A nanobody against Immunity protein 8

A loop phenylalanine of Immunity protein 8, from Bacillota, formed the landmark of this site, where a nanobody's framework, CDR1 and CDR3 converged. All structures and binding changes described here were computed, not measured in the laboratory.

Target sequence: MVVPVLKATHTFFEPETEDDFCIAVVADIGVLNSDGADQFYFSVISPKAIIKELEDVKVLNGRGYLIVQKFNLDIVRKEINKILEDCIRPTWDEVAKAINRHLNWEYDNIQYETLEEAMARLNKDN

Starting nanobody: DVQLQESGGGLVQAGGSLRLSCAASGSLASFKLAGWWRQAPGKEREFVARITSDGDTELADSVKGRFTISIDSAENTLALQMNRLKPEDTAVYYCFAFRFRFYWGQGTQVTVSS

The two are predicted to dock like this:
């Protein structure tokens, strides 16, 4: 079983105000006692900022957000660790896919085709 | 929602220049952060450059002095001017933007030959 460990968190800004913020966060998550980590992206967002986003979009599905009243990295790290406790799988790819249900995995949107997949696409002439 | 599309990639000789553009479906002025990441074959994704809504810029040490990030307000595009390109700059380049969440483009290939 592969056990994910939070290795680092990175933020790009400080909160604009105490109760109205949206902070881009990157978590470096890897395997205990191994070098390297994959990056997982998410927002730490206040209720006021969610209301502002809902003025632009009619629906938020909630994935990729941690909603907090006050920005506190200790709270954020604690929540990430709770997520990771439920993401133990036989392989790293399975672990990363499980984390991706909550946080945006850097490789989730990268598509490549196997030879079999490419042949299926080319043979699908209707 | 913000949809991002990169363009301007291609093949260039070492020492050459290339300009990448990233078009956004919404106003780039509404985001808090935009920038570029790149990924070379077999390597982790690497930060390249970012620009904030205040106009503050940051570039990775490996490209500082060679690359410039900017926003073209008239065309509503994010640009990455890449000068004095090296073979080590070969990668797929992705633009990103952040307002309330991260948005990513599909990437554009840059190949720098010796």
């Amino acid at each position: 079983m592969v056990v994910p460990v939070l290795k680092a968190t990175h933020t790009f800004f400080e909160p604009e105000t105490e109760d109205d913020f949206c902070i881009a966060v990157v978590a470096d998550i890897g395997v205990l006692n191994s070098d390297g980590a994959d990056q997982f992206y998410f927002s730490v967002i206040s209720p006021k900022a969610i209301i502002k986003e809902l003025e632009d979009v009619k629906v938020l599905n909630g994935r990729g957000y941690l909603i907090v009243q006050k920005f506190n990295l200790d709270i954020v790290r604690k929540e990430i660790n709770k997520i990771l406790e439920d993401c133990i799988r036989p392989t790293w790819d399975e672990v990363a896919k499980a984390i991706n249900r909550h946080l945006n995995w850097e490789y989730d949107n990268i598509q490549y085709e196997t030879l079999e997949e490419a042949m299926a696409r080319l043979n699908k002439d209707n | 929602d913000v949809q991002l599309q990169e363009s301007g990639g291609g093949l260039v000789q070492a020492g050459g220049s290339l300009r990448l553009s990233c078009a956004a479906s919404g106003s780039l002025a509404s985001f808090k952060l935009a920038g570029w990441w790149r990924q070379a074959p077999g390597k982790e994704r690497e930060f390249v450059a970012r620009i904030t809504s205040d106009g503050d810029t940051e570039l990775a040490d490996s490209v500082k002095g060679r690359f410039t990030i900017s926003i073209d307000s008239a065309e509503n595009t994010l640009a990455l001017q890449m000068n004095r390109l090296k073979p080590e700059d070969t990668a797929v380049y992705y633009c990103f933007a952040f307002r309330f969440r991260f948005y990513w483009g599909q990437g554009t290939q840059v190949t720098v030959s010796s």

With each chain numbered sequentially, rather than by an antibody scheme, that phenylalanine was target F12, and binder L33, W37 and F102 lay against it. Each variant was made from the incumbent, the best design up to that point, and all substitutions were in the binder.

The K32S, R99T, F102N form was predicted to grip the target far less tightly than the start. Binder K32 and R99 had formed salt bridges with target E16 and D56, while F102 had covered target F12, A24 and Y41. Both charges and the ring went together, and no reliable pose remained to show which mattered most.

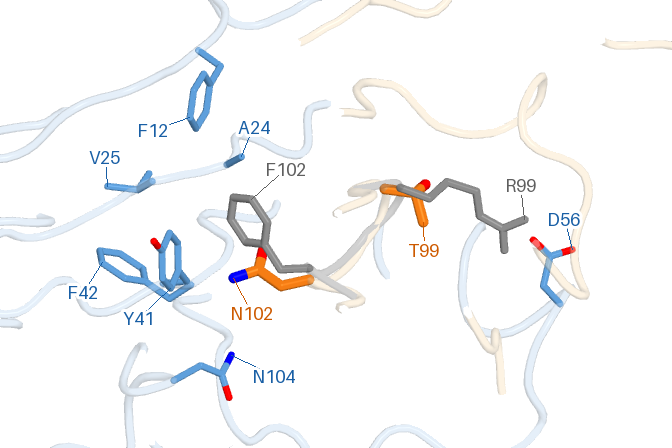
F102N and R99T are overlaid on the earlier pose near target F12, Y41 and D56, with old side chains gray, new ones orange and target residues blue. The close-ups each come from a single predicted structure, whose polar contacts are dashed; some don't hold up in repeat predictions, and the text doesn't count them.

L33V was modelled as an affinity-enhancing change and became the incumbent. Valine kept this CDR1 position against target F12 and F13. Elsewhere, binder F102 gained target V25 and V26, while binder R45 stopped leaning on target E106. The shorter side chain may have let CDR3 settle closer to the strand.

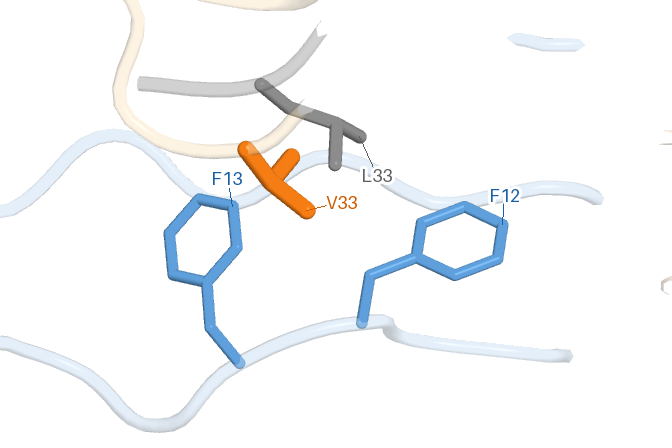
L33V is shown beside target F12 and F13.

In simulations, F102T bound far less favorably than the incumbent. The phenyl ring had spanned target F12, A24, V25, V26 and Y41, and with threonine the binder could not be placed with confidence. A small, polar side chain was probably unable to cover so broad a hydrophobic patch.

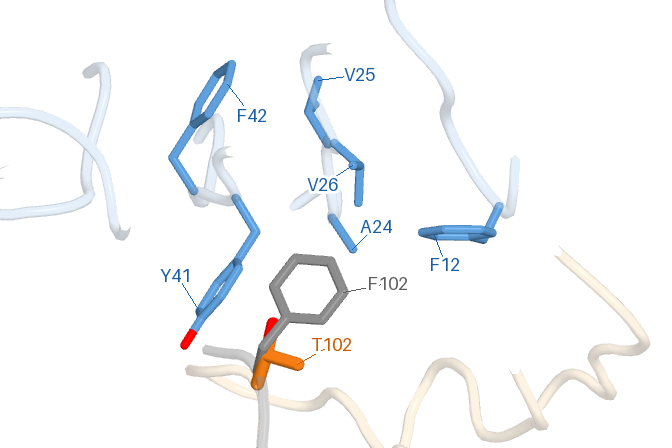
F102T is overlaid on the earlier pose among target F12, A24, V26 and Y41.

Against the incumbent, the F98M, R99I, F100Y variant lost heavily on predicted affinity. Binder F98 had rested on target F13, C22, I23, A24 and S43, R99 had paired with target D56, and F100 had reached from target C22 to A49, K52 and E53. No dependable pose emerged, and the effects of these adjacent CDR3 substitutions could not be separated.

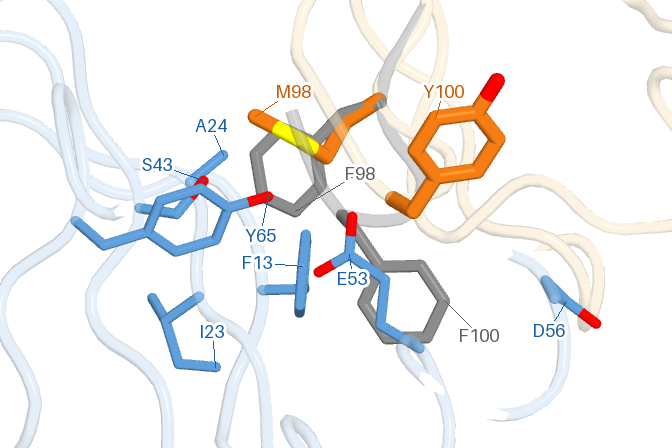
F100Y and F98M are overlaid on the earlier pose near target F13, A24, S43 and E53.

The predicted effect of F102L was weaker binding, and the incumbent stood. Leucine kept the hydrophobic character of the ring that had lain on target F12 and Y41, yet its pose was uncertain. The setback was milder than with threonine, suggesting that hydrophobicity helped but a broad, flat face helped more.

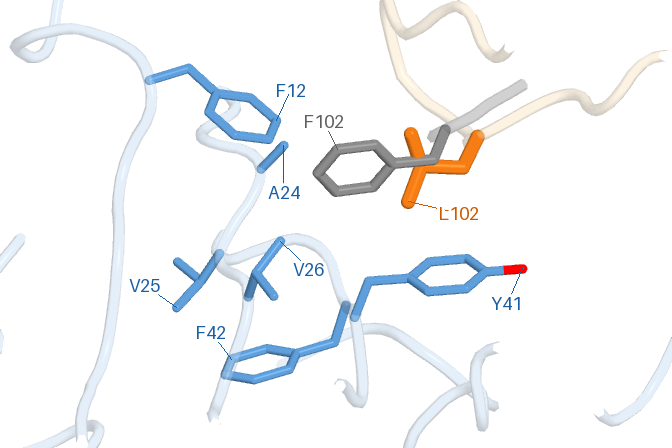
F102L is shown among target F12, A24, V26 and Y41.

The F31L, F98Y, F100L form was predicted to grip less tightly and was dropped. Binder position 31 made no lasting contact in either form. Y98 hydrogen-bonded to target S43 but left C22. L100 kept target E53 and added a backbone hydrogen bond to Y65, but gave up C22, A49 and K52. Binder R99 switched from target D56 to E53, R101 bonded to the backbone of target N61 and R63, and F102 lost target V25. The new polar contacts apparently did not repay the lost packing.

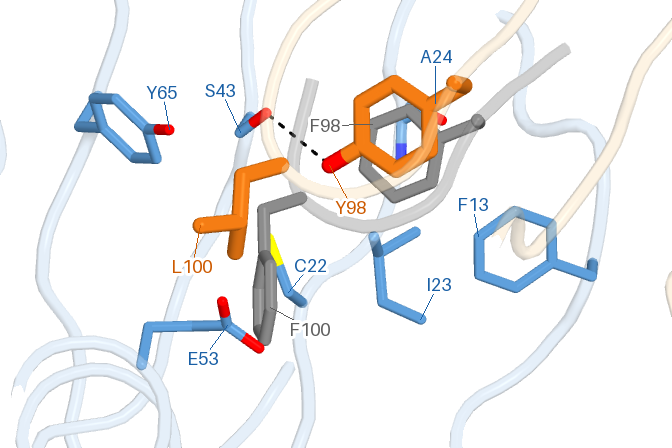
F100L and F98Y are shown with target C22, S43, E53 and Y65.

F100K was modelled as a strongly affinity-reducing change. Phenylalanine had lain against target C22, A49, K52 and E53, its backbone bonded to S43, whereas lysine gave no trustworthy pose. Although lysine might have paired with target E53, this spot seemed to favor nonpolar packing over an added charge.

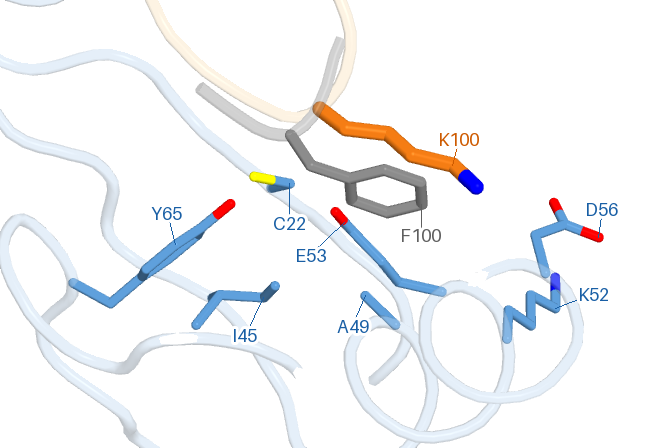
F100K is shown near target C22, A49, K52 and E53.

In simulations, the T52I, F96R, F98I variant bound far less favorably than the incumbent. Binder T52 had only grazed target F12 and F13, F96 had pressed on target F12, and F98 had covered the target strand around A24. Putting a charge beside the landmark ring was a plausible cost, but the unresolved pose and combined substitutions left the cause open.

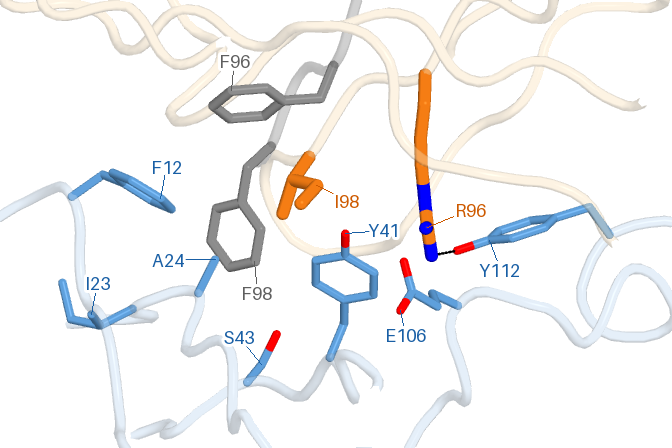
F98I and F96R are shown near target F12, A24, Y41 and S43.

The T52S, F98N, R101L variant lost to the incumbent by a wide margin on computed affinity, with no settled pose. Binder T52 had been peripheral, and R101 had merely brushed target S43, L60 and Y65. Loss of the extensive packing of F98 was therefore the likeliest explanation, though it was not tested alone.

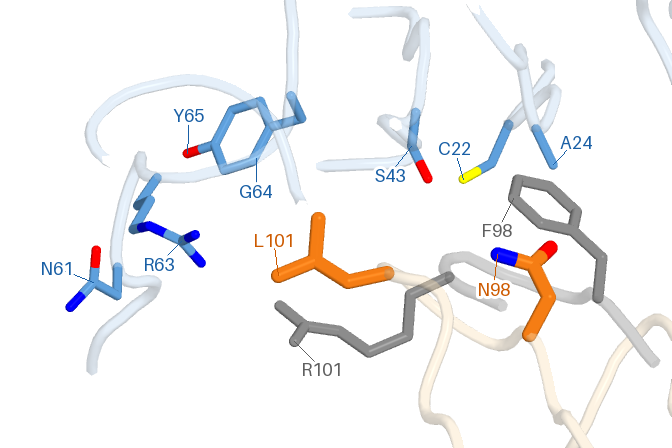
F98N and R101L are shown near target C22, A24, S43 and Y65.

The expected effect of F98H, F102W and Y103E together was stronger binding, and this variant became the incumbent. H98 covered less than phenylalanine but retained target C22 and A24 and hydrogen-bonded to S43. W102 kept the old ring's partners and added target F42, both packing against it and bonding to its backbone, as an indole NH can. Binder position 103 stayed clear of the target. The backbone bond of binder F100 moved from target S43 to Y65, while K32 lost its bond to target C22 and R99 its bridge to target D56. Rings able both to pack and to hydrogen-bond may have suited these strands, though neither could be credited alone.

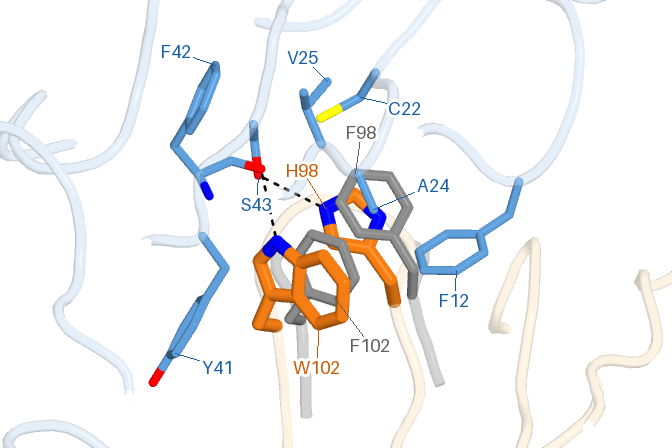
F102W and F98H are shown with target F12, A24, F42 and S43.

The A34T, T52L, F100I form was predicted to grip more tightly and was carried forward. Binder position 34 had no stable contact before or after, and L52 met target F13 as threonine had. I100 kept target C22 and E53, exchanged packing on A49 for Y65, and made backbone bonds to both S43 and Y65. The pose shifted, with binder R45 bonding to target Y41, R99 bridging to target E53, and binder E44 leaving target A37. The gain may have come from this reseating as a whole.

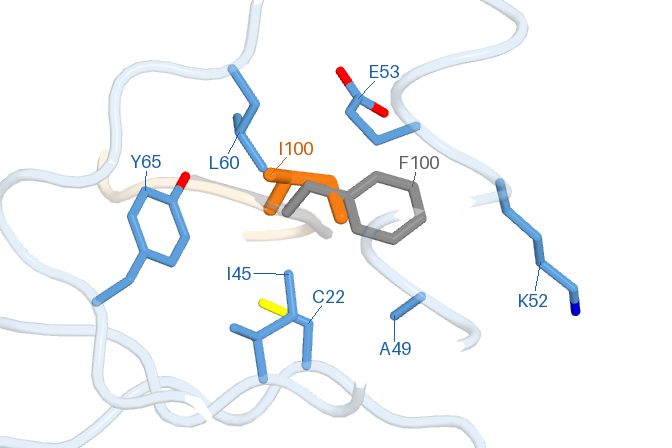
F100I is shown among target C22, A49, E53 and Y65.

The combination of E58A, R101E and E103Y was modelled as affinity-enhancing and became the incumbent, restoring the original tyrosine. Binder positions 58 and 103 had no persistent contact either way, and E101 only skimmed target Y65, where arginine had also brushed S43 and L60. The contacts did not explain the gain.

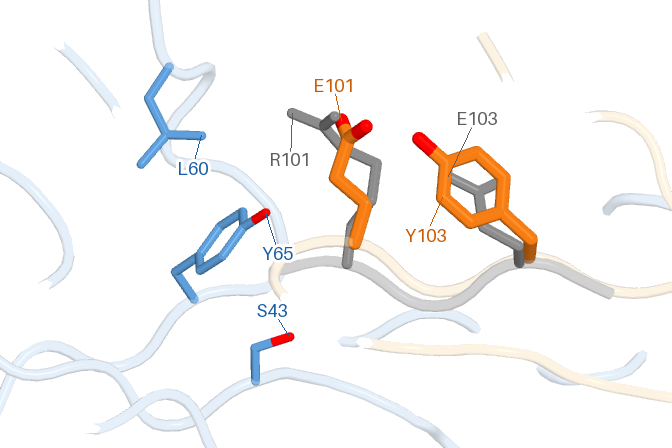
R101E and E103Y are shown with target S43, L60 and Y65.

In simulations, the K32R, F96Y, I100Q variant bound far less favorably than the incumbent and found no reliable pose. The first two substitutions were conservative, at positions that had met target F13 and E16, and target F12, respectively. Glutamine brought an amide where isoleucine had packed on target C22 and Y65, a possible echo of the lysine result.

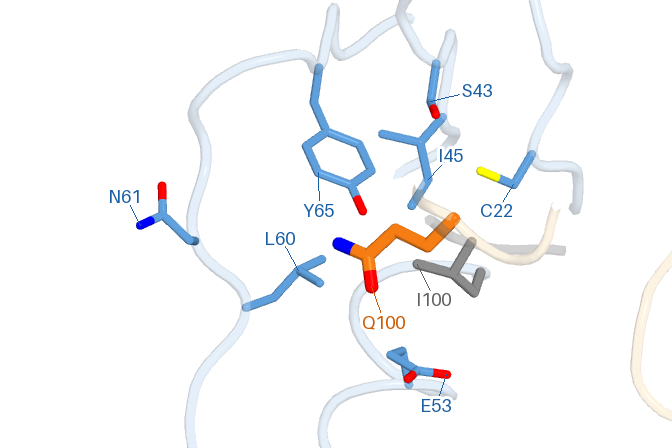
I100Q is overlaid on the earlier pose near target C22, S43, E53 and Y65.

Against the incumbent, the R50Y, I100N, W102T variant lost heavily on predicted affinity. Binder R50 had lain along target F12 and bonded to its backbone, while I100 and W102 had supplied much of the hydrophobic contact in CDR3. The new pose was uncertain, but the result agreed with earlier polar replacements at both CDR3 positions.

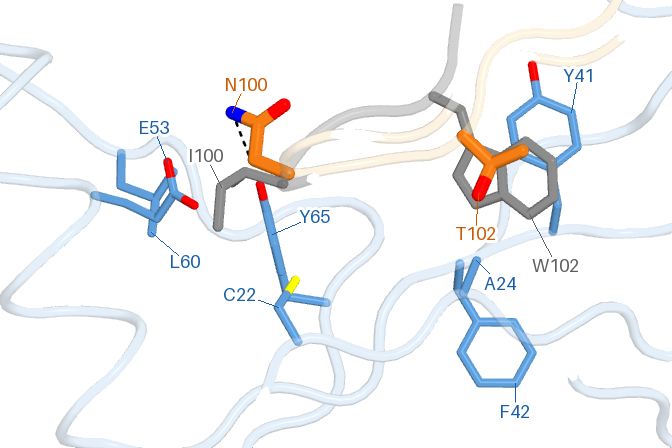
I100N and W102T are shown near target C22, Y41, F42 and Y65.

With H98Y, I100L and E101R, the predicted effect was much weaker binding. H98 had bonded to target S43, I100 had sat against target C22, E53 and Y65, and E101 had been marginal. No credible pose replaced that arrangement. Tyrosine and leucine had now fared poorly together twice, suggesting that shape mattered as well as chemical class.

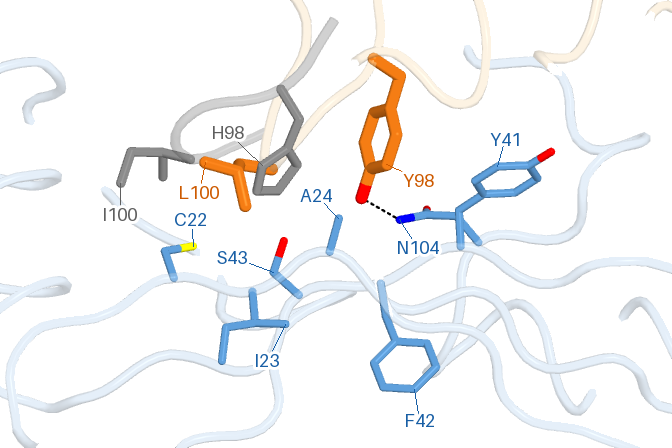
I100L and H98Y are shown near target C22, A24 and S43.

The D54Q form was predicted to grip far less tightly than the incumbent. Binder D54, in CDR2, had sat close to the like-charged target E16, so removing its charge might have been expected to help. Instead the pose became unreliable, for reasons the contacts did not reveal.

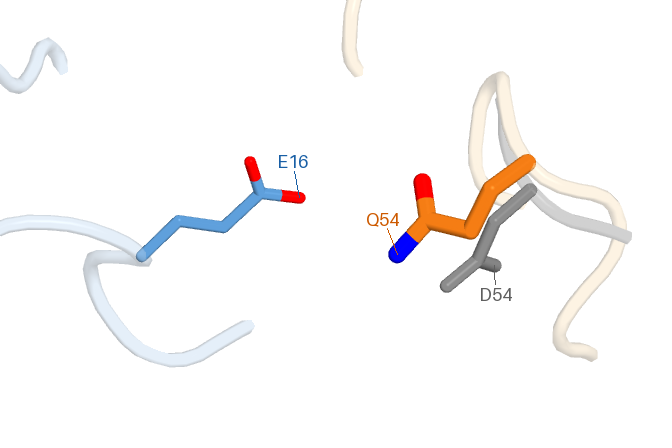
D54Q is shown beside target E16.

The best design was therefore the one completed by E58A, R101E and E103Y. It differed from the start by L33V, A34T, T52L, E58A, F98H, F100I, R101E and F102W, and was predicted to bind far better, with a confidently modelled interface.

Final sequence: DVQLQESGGGLVQAGGSLRLSCAASGSLASFKVTGWWRQAPGKEREFVARILSDGDTALADSVKGRFTISIDSAENTLALQMNRLKPEDTAVYYCFAHRIEWYWGQGTQVTVSS

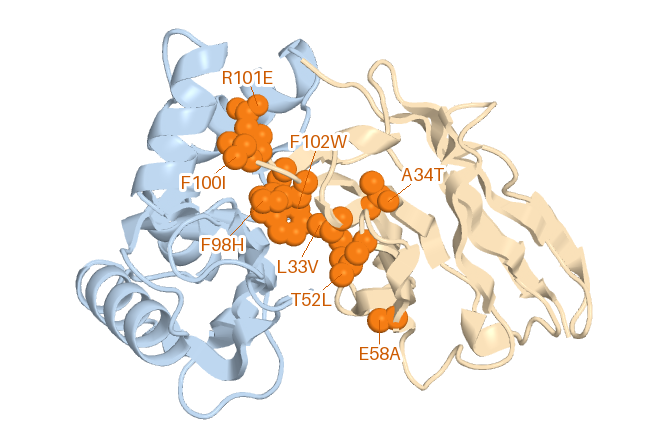
The whole final complex is shown with the target pale blue, the binder pale orange and side chains that differ from the start as orange spheres.

The predictions favored a binder that enclosed target F12 and F13 in mostly hydrophobic side chains, here V33, W37, F47, R50, L52 and F96, with valine preferred to leucine at position 33. Along the target strands, they favored a large aromatic at binder position 102 and a nonpolar residue of suitable shape at 100, isoleucine or phenylalanine. The better designs had histidine or phenylalanine at 98, though that position was never changed alone. Around this core, binder K32, R45 and R99 paired with target E16, E106 and E53, respectively. The predictions argued against shrinking binder position 102, placing charge or polarity at 100, combining Y98 with L100, and exchanging D54 for glutamine.